# Mutating a minibinder against a bacterial nucleotidyltransferase domain

The target is a bacterial polymerase beta nucleotidyltransferase domain-containing protein.

Target sequence: MIDFKKITGKIIDLLRNQNLYRVFVFGSYAHGKAHDESDVDLLVILDKKGISSNYREILENKKTVSVHLRELRKTVPADLLVYTRDEWTALKNSGSSFIRQIEKEGIRLI

Starting binder: SSSLKEALEEFIEFIKKAIEKFYKYVISHGPPSEDYGIAILQLQDEIKFAKQKIIRKLDKKNREEAKELKKILKEIAEDIIEEFAEEIEELN

Modelled complex:
């Protein structure tokens, strides 16, 4: 049985001291359709300016968050997307359907 | 199996279209390098979205095949993003 409140509480605890703008849970967890083997889908927006120029920089941003989620991943699979604040804004301004879906249906944790 | 094969084919077709769209965007706008980063992030987002949709659809039919597909797509997705990134970064 999935305990959404326990999982989201742990995510908040693990991330609360990081310089973050927002954290969303999306996907099956946000729609109430998660089961025991569903991944927790996380979108983390860093309170950080600038847009990555290449894939290496994107992976470095992701790493700054992922190192704090190791304890979570021992108990539940987690998939992570990480943007800077400027990347979030640019993706939103490009008319991304994915971003609009996050804003409408995602569950904001931070 | 035919359900797993169909799901994988659906994923490949969706991602192929996304790659074509984002590659065309990069070519049309050229530098600055921020357009490369945004295109890579857009592809990453489309891959994540397609993976979730297709795995969920297969899970309704065959949970064991959905587990296998999830494992396959995890390996393929990173390679796809990396190859796309290499191609567009070489346009500079």
């Amino acid at each position: 049985m999935i305990d959404f409140k326990k999982i989201t509480g742990k995510i908040i605890d693990l991330l609360r001291n990081q310089n973050l703008y927002r954290v969303f849970v999306f996907g099956s967890y946000a729609h109430g359709k998660a089961h025991d083997e569903s991944d927790v889908d996380l979108l983390v927006i860093l309170d950080k300016k600038g847009i990555s120029s290449n894939y290496r920089e994107i992976l470095e941003n992701k790493k700054t968050v992922s190192v704090h989620l190791r304890e979570l991943r021992k108990t539940v699979p987690a998939d992570l997307l990480v943007y800077t604040r400027d990347e979030w804004t640019a993706l939103k301004n490009s008319g991304s359907s994915f971003i609009r879906q996050i804003e409408k249906e995602g569950i904001r944790l931070i | 199996s035919s359900s797993l094969k169909e799901a994988l084919e659906e994923f490949i077709e969706f991602i192929k279209k996304a790659i074509e769209k984002f590659y065309k965007y990069v070519i049309s706008h050229g530098p600055p390098s921020e357009d490369y980063g945004i295109a890579i992030l857009q592809l990453q987002d489309e891959i994540k979205f397609a993976k979730q949709k297709i795995i969920r659809k297969l899970d309704k039919k065959n949970r064991e095949e959905a587990k296998e597909l999830k494992k396959i797509l995890k390996e393929i997705a990173e390679d796809i993003i990396e190859e796309f990134a290499e191609e567009i970064e070489e346009l500079n």

Every structure and every verdict on binding here comes from computation, not measurement.

## Round 1: R56→M/E82→S/E89→K

On the binder's third helix, E82 touches target Y55, while E89 meets target N54 and hydrogen-bonds to the Y55 backbone. Binder R56, on the second helix, has no steady partner. What does replacing them do?

The variant underperforms the starting design in silico. S82 still touches Y55, but M56 and K89 hold nothing. Losing the glutamate's hydrogen bond is a plausible cause.

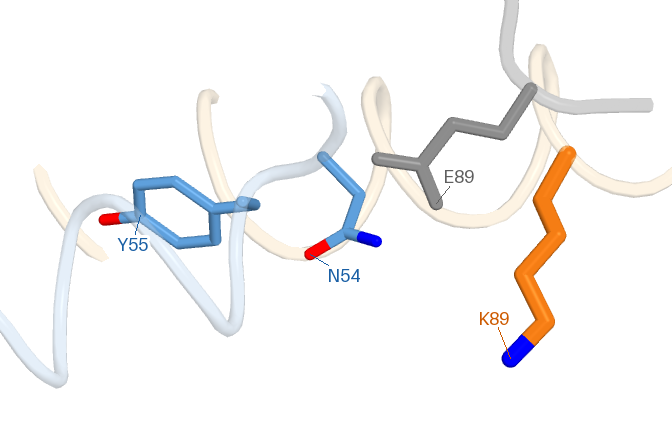
E89→K beside target N54 and Y55, with the old side chain gray, the new one orange and target residues blue. These views use one predicted model apiece and draw its polar contacts as dashes; the text counts only contacts that most of the models share.

## Round 2: E34→S/I40→L/L41→I

Along the second helix, E34 touches target I51, I40 rests against target N54, Y55 and I58, and L41 sits among target I58, Y83, E87 and L91. How do a serine and two isomer swaps fare?

The predicted loss is large, and the binder has no reliable placement. Side-chain shape may matter here, but no contacts are available to show how.

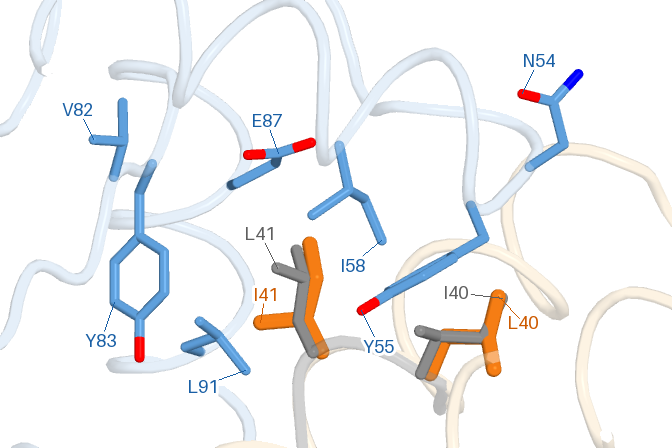
L41→I and I40→L near target Y55, I58, Y83 and L91.

## Round 3: E34→P/L41→F

What if proline replaces the glutamate beside target I51, and phenylalanine replaces the leucine against target Y83 and L91?

This ranks far worse, with no trustworthy pose. Proline could disturb the helix, or the ring could crowd the target.

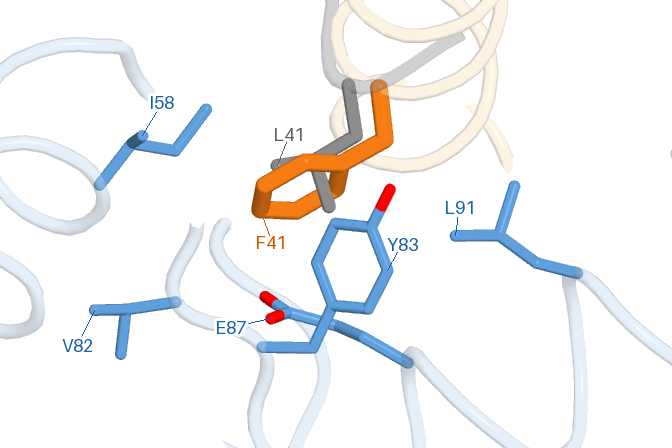
L41→F near target I58, Y83, E87 and L91.

## Round 4: I40→Y/F49→Y/K51→R

On the second helix, I40 lies by target Y55, F49 touches target F98 and Q101, and K51 forms a salt bridge with target D79. Do larger side chains help?

They are expected to hurt. Each keeps its partners, yet binder E89 lets go of target N54 and Y55. The bulkier Y40 may unsettle that shared patch.

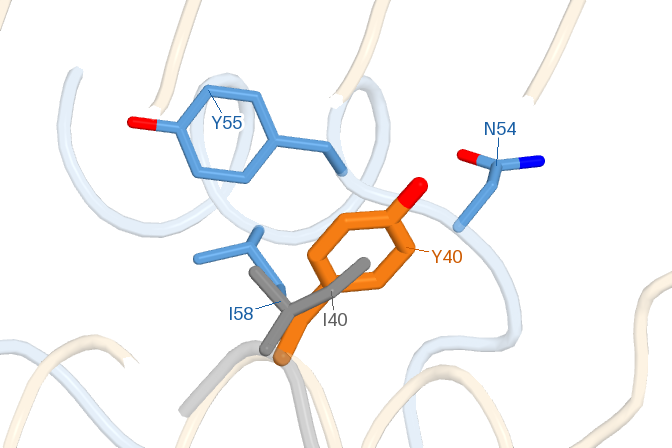
I40→Y with target N54, Y55 and I58.

## Round 5: S33→T/L41→K/K48→R

In the same helix, S33 hydrogen-bonds to target S53, L41 fills a largely nonpolar site, and K48 pairs with target D41 and D79. What follows from these mutations?

A large predicted loss follows. K41 pairs with target E87 but leaves I58, R48 forms no salt bridges, and T33 only grazes S53. The new charge pair probably cannot repay the polar and nonpolar contacts given up.

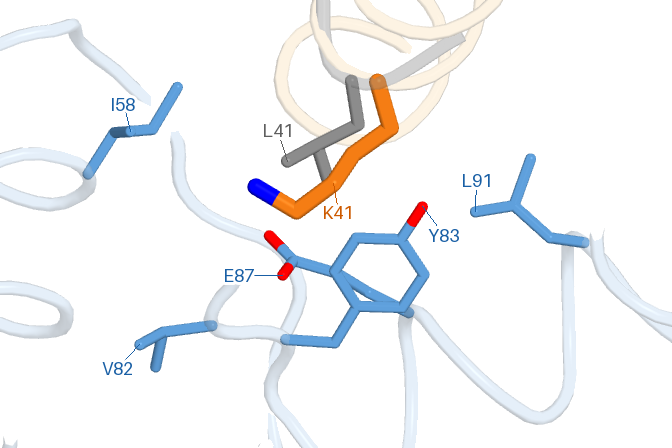
L41→K with target I58, Y83, E87 and L91.

## Round 6: R56→Q/E89→L

Binder R56 has no steady partner, and E89 bonds to the backbone of target Y55. Can neutral residues stand in?

The design ranks far worse. Q56 merely brushes target S28, and L89 scarcely reaches target N54. Leucine's side chain cannot hydrogen-bond, which may explain the loss, although position 56 also changes, as in round 1.

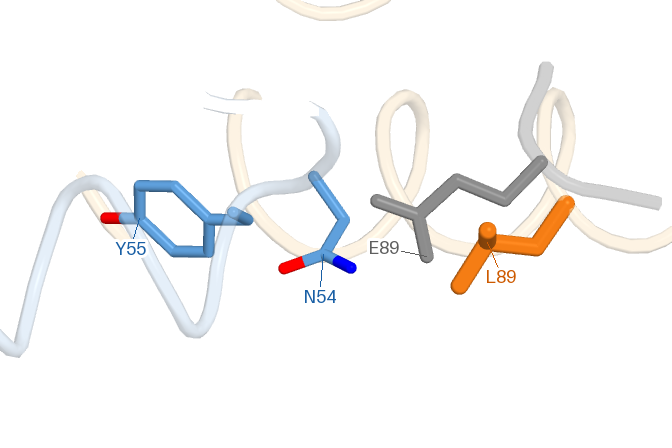
E89→L beside target N54 and Y55.

## Round 7: L41→F/D45→E/A85→P

L41 and its second-helix neighbor D45 both meet target Y83, D45 through a hydrogen bond. A85, on the third helix, touches target Y55. How does this combination rank?

It underperforms badly in silico and finds no dependable pose. Crowding around Y83 and a proline-distorted helix are both candidates.

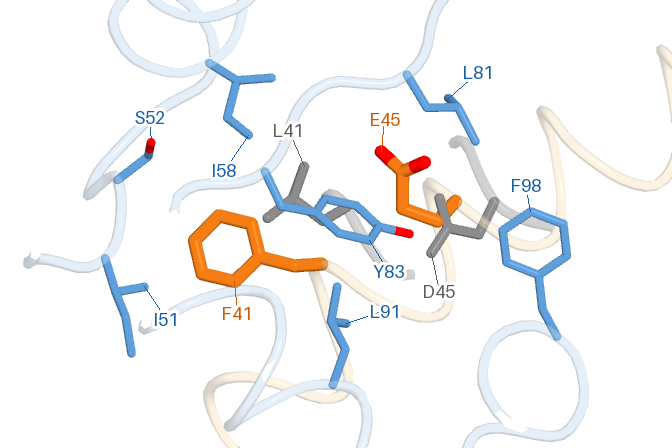
L41→F and D45→E, laid onto the earlier design's pose, near target I58, Y83, L91 and F98.

## Round 8: E34→R/G37→N/R63→W

E34 touches target I51, and nearby G37 skims target S52, S53 and I58. R63, in a binder loop, lies against target H35. Is there room for bigger residues?

The result is a large predicted loss. The model cannot settle on a placement, so the cause stays open.

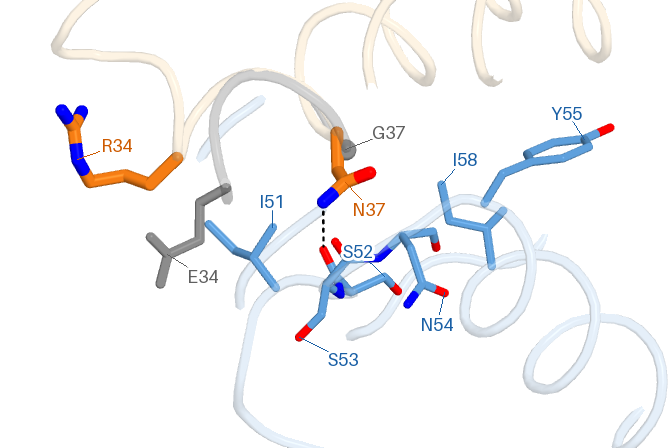
G37→N and E34→R near target I51, S52, S53 and I58.

## Round 9: G37→T/D45→S

G37 hardly reaches the target, whereas D45 bonds to target Y83 and touches target F98. What do small hydroxyl side chains offer?

The ranking is about level, and the starting design stays. T37 meets target I51 and I58 and bonds to the backbone of target S52 and S53. S45 loses the Y83 bond, and binder S33, E34 and I40 shed contacts, so gains and losses may cancel.

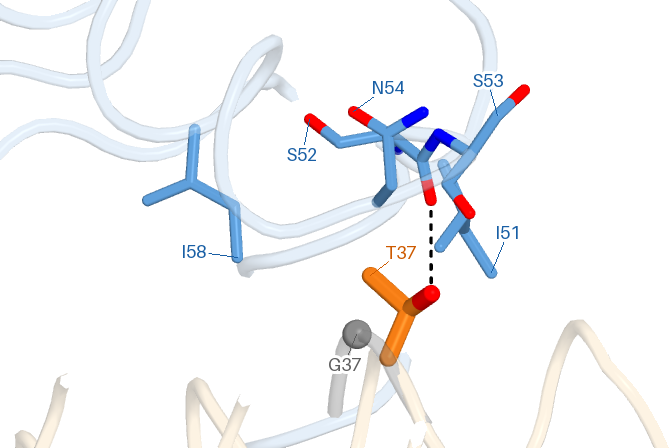
G37→T with target I51, S52, S53 and I58.

## Round 10: R63→D/I81→R/E82→M

Loop residue R63 touches target H35, while I81 and E82 on the third helix lean on target Y55. What happens when their charges change?

The variant ranks far worse. D63 and M82 have no steady partners, and R81 lies near target K62. Repulsion between those positive charges, along with lost packing against Y55, probably contributes.

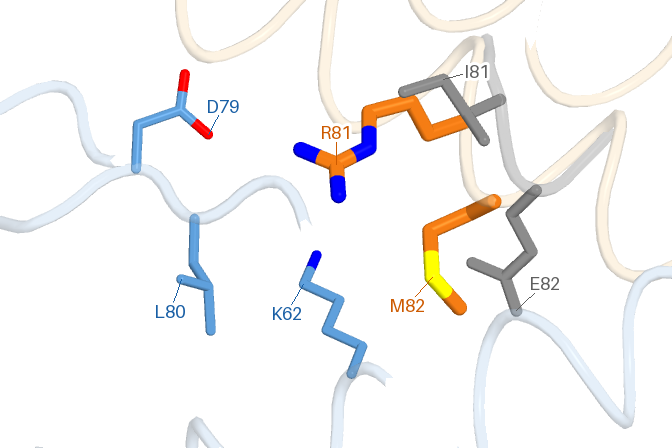
I81→R and E82→M, with the old binder laid onto the new pose, near target K62, D79 and L80.

## Round 11: I38→M/L41→H

I38, on the second helix, touches target I51 and A90, next to L41's site by target E87 and L91. How do methionine and histidine compare?

They are expected to hurt considerably. M38 extends to E87 and L91, and H41 hydrogen-bonds to E87, but binder Q42 and K67 lose their links to target S94 and E37. A polar ring may fit position 41 poorly despite its bond.

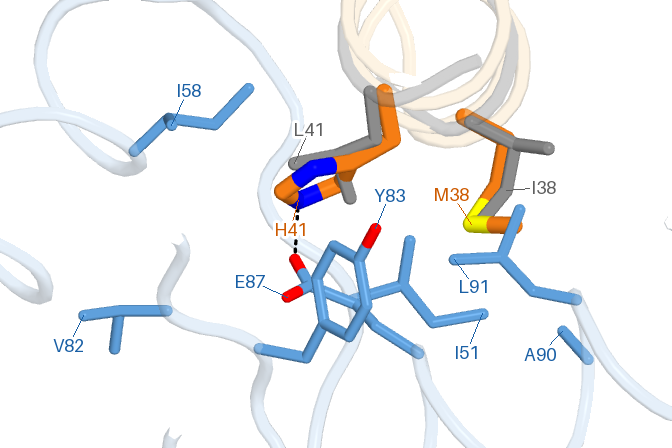
L41→H and I38→M with target I51, Y83, E87, A90 and L91.

## Round 12: I38→F/F49→Y

I38 meets target I51 and A90, and F49 meets target F98 and Q101. What comes of phenylalanine and tyrosine here?

The pair outperforms the starting design in silico and is carried forward. F38 also reaches target L91 and S94, Y49 lies against target S97 and F98, and binder D45 gains a bond to target S96. Broader nonpolar coverage by F38 is a reasonable explanation, but neither mutation is tested alone.

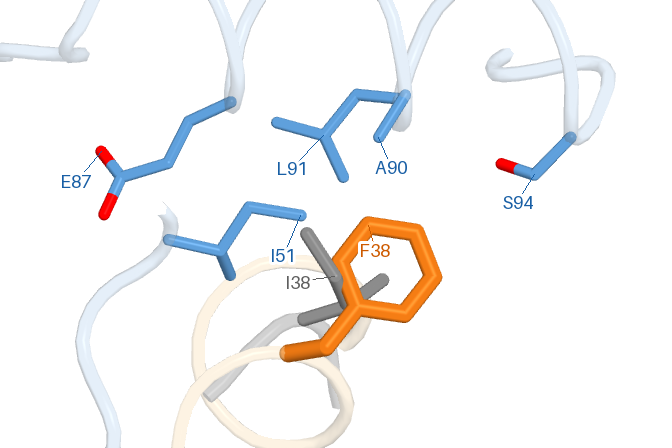
I38→F with target I51, A90, L91 and S94.

## Round 13: D45→L/K71→I/K74→N

D45 now bonds to target Y83 and S96. On the third helix, K74 pairs with target D39 and K71 has no steady partner. Can the binder spare these charges?

This is a predicted loss against the best design so far. L45 touches target F98 and I99 without the hydrogen bonds, and N74 drops the salt bridge. Leucine's bulk may also shift the helix, since binder F38 and L41 lose contacts.

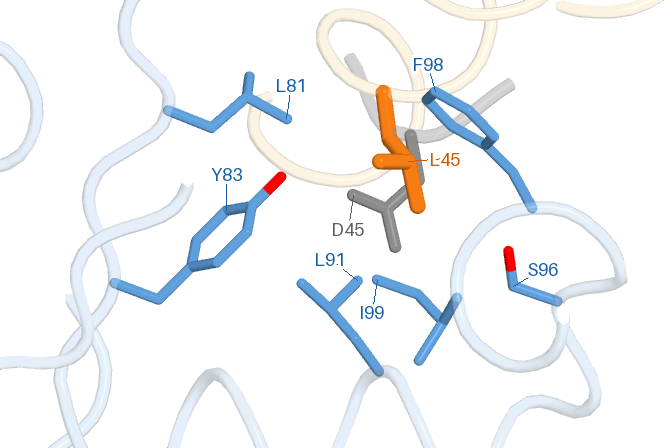
D45→L with target Y83, S96, F98 and I99.

## Round 14: L41→V/K48→T/N92→Q

L41 sits among target I58, Y83, E87 and L91, while K48 pairs with target D79 and touches target F98. N92, the binder's last residue, has no steady contact. How does this set fare?

It ranks better, and all three mutations join the best design so far. V41 keeps leucine's partners, and T48 nestles against target F26, L81 and F98. Shorter side chains may let the helix seat more snugly, though the credit cannot be divided.

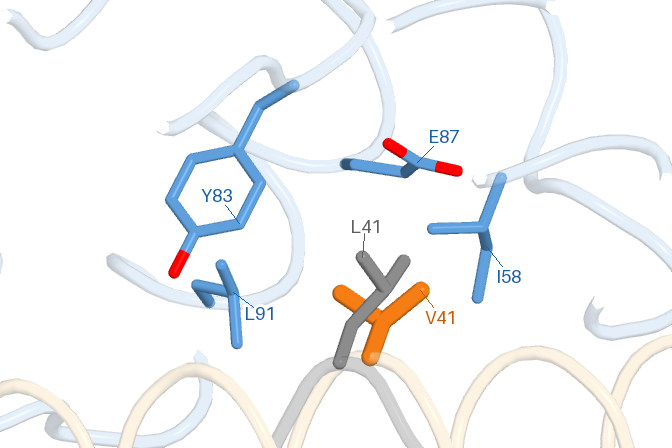
L41→V with target I58, Y83, E87 and L91.

## Round 15: S2→K/D45→A/R63→P

D45 hydrogen-bonds to target Y83 and S96, and R63 to target H35. S2, on the first helix, has no steady partner. How much do these side chains matter?

The prediction barely moves, and the mutations are not kept. P63 leaves H35, while A45 still touches target L91 and F98. The binder backbone at 41 and 45 now bonds to Y83, perhaps compensating. Together with round 9, this suggests that small size matters more than charge at 45.

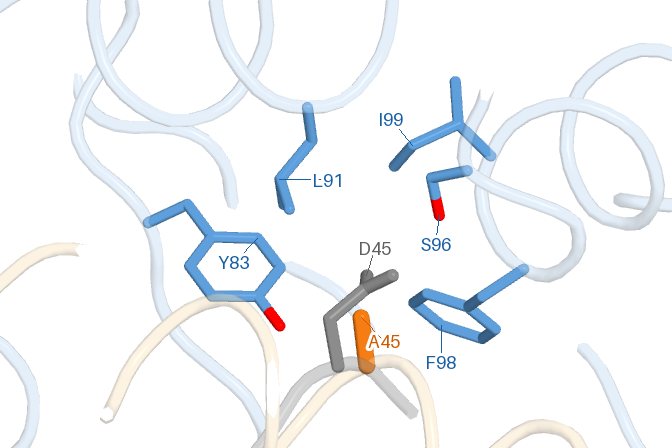
D45→A with target Y83, L91, S96 and F98.

## Round 16: I40→L/N62→P

I40 touches target N54, Y55 and I58, and loop residue N62 holds nothing steadily. What do leucine and proline do?

They underperform the best design so far in silico. L40 keeps only Y55, and binder K70 and K74 lose salt bridges to target D41 and D79. Either altered packing or a stiffened loop could be responsible.

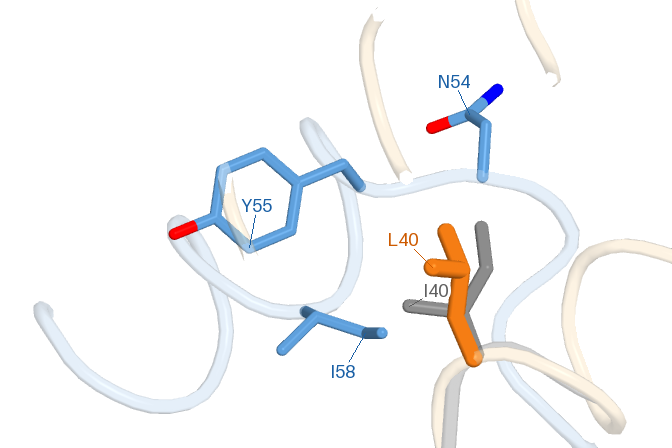
I40→L with target N54, Y55 and I58.

## Round 17: E82→P/E89→I

Both third-helix glutamates engage target Y55, E89 through its backbone. Will nonpolar residues serve?

The change is expected to hurt. P82 still touches Y55, but I89 has no steady partner and binder A85 slips off Y55. The missing hydrogen bond is again a suspect, as is proline within a helix.

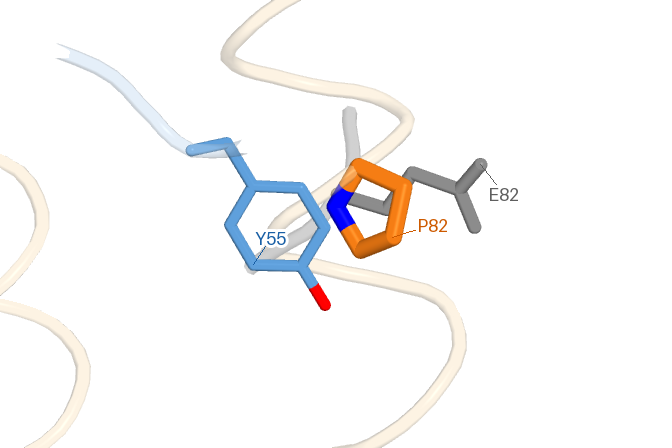
E82→P beside target Y55.

## Round 18: I40→L/R63→P/A66→Q

I40 lies against target N54, Y55 and I58, R63 bonds to target H35, and third-helix A66 has no steady partner. Where does this combination land?

It ranks worse. L40 keeps its partners this time, P63 and Q66 only graze H35, and binder T48 loses target F26. The contacts give no clear explanation, but P63 is tolerated in round 15, which casts suspicion on L40 or Q66.

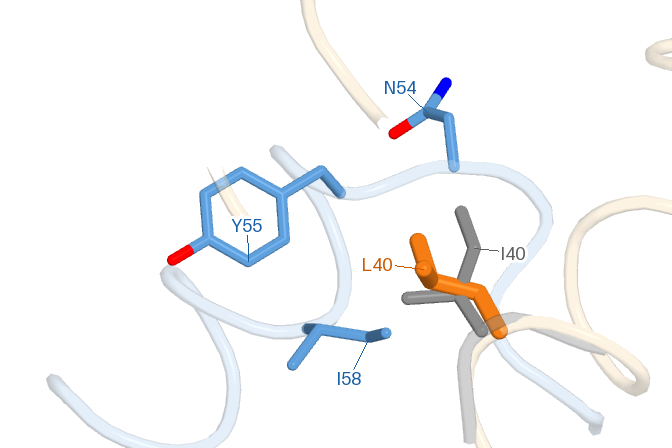
I40→L with target N54, Y55 and I58.

## Round 19: A7→G/E34→S/R63→P

A7 on the first helix has no steady contact, E34 now only skims target I51 and S52, and R63 bonds to target H35. What does shortening them do?

The design holds about even in silico and is not adopted. G7 has no partner, S34 brushes target I51, S52 and S53, and P63 hardly reaches H35. These positions seem to contribute little.

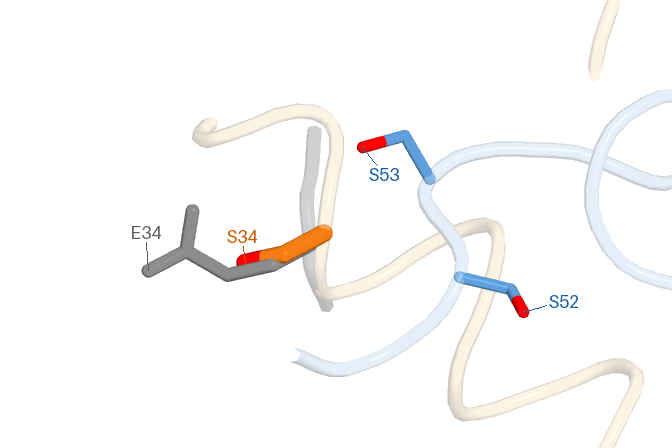
E34→S near target S52 and S53.

## The best design overall

The round 14 design, carrying I38→F/L41→V/K48→T/F49→Y/N92→Q, ranks far better than the start and has a confidently predicted interface.

Final binder: SSSLKEALEEFIEFIKKAIEKFYKYVISHGPPSEDYGFAIVQLQDEITYAKQKIIRKLDKKNREEAKELKKILKEIAEDIIEEFAEEIEELQ

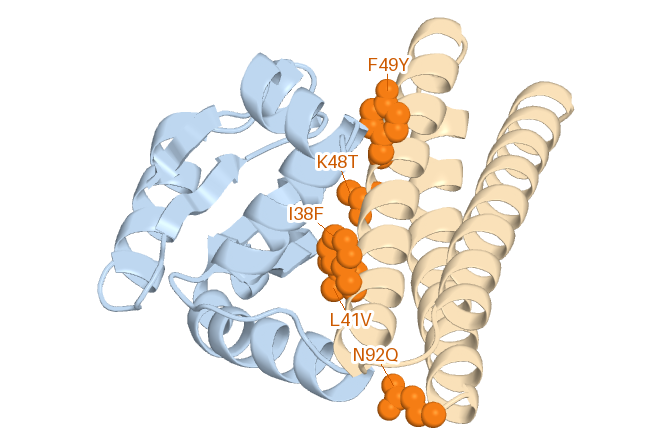
The final complex, with the target pale blue, the binder pale orange and side chains that differ from the start as orange spheres.

## What this target wants

The predictions favor a second helix fitted closely to the target's nonpolar surface. That means aromatic F38 against target I51, A90 and L91, compact V41 against target I58, Y83 and L91, and T48 and Y49 around target F98. Position 45 suits a short side chain, such as aspartate bonding to target Y83 and S96.

Around target N54 and Y55, they favor keeping binder I40, I81, E82, A85 and the hydrogen-bonding E89. Binder K67, K70 and K74 complement acidic target E37, D41 and D79, while binder 34 and 63 appear more forgiving.

Rings or lysine at 41, leucine or tyrosine at 40, larger residues at 45, positive charge near target K62 and prolines within helices all accompany predicted losses. Because mutations always come in groups, these are patterns rather than isolated effects.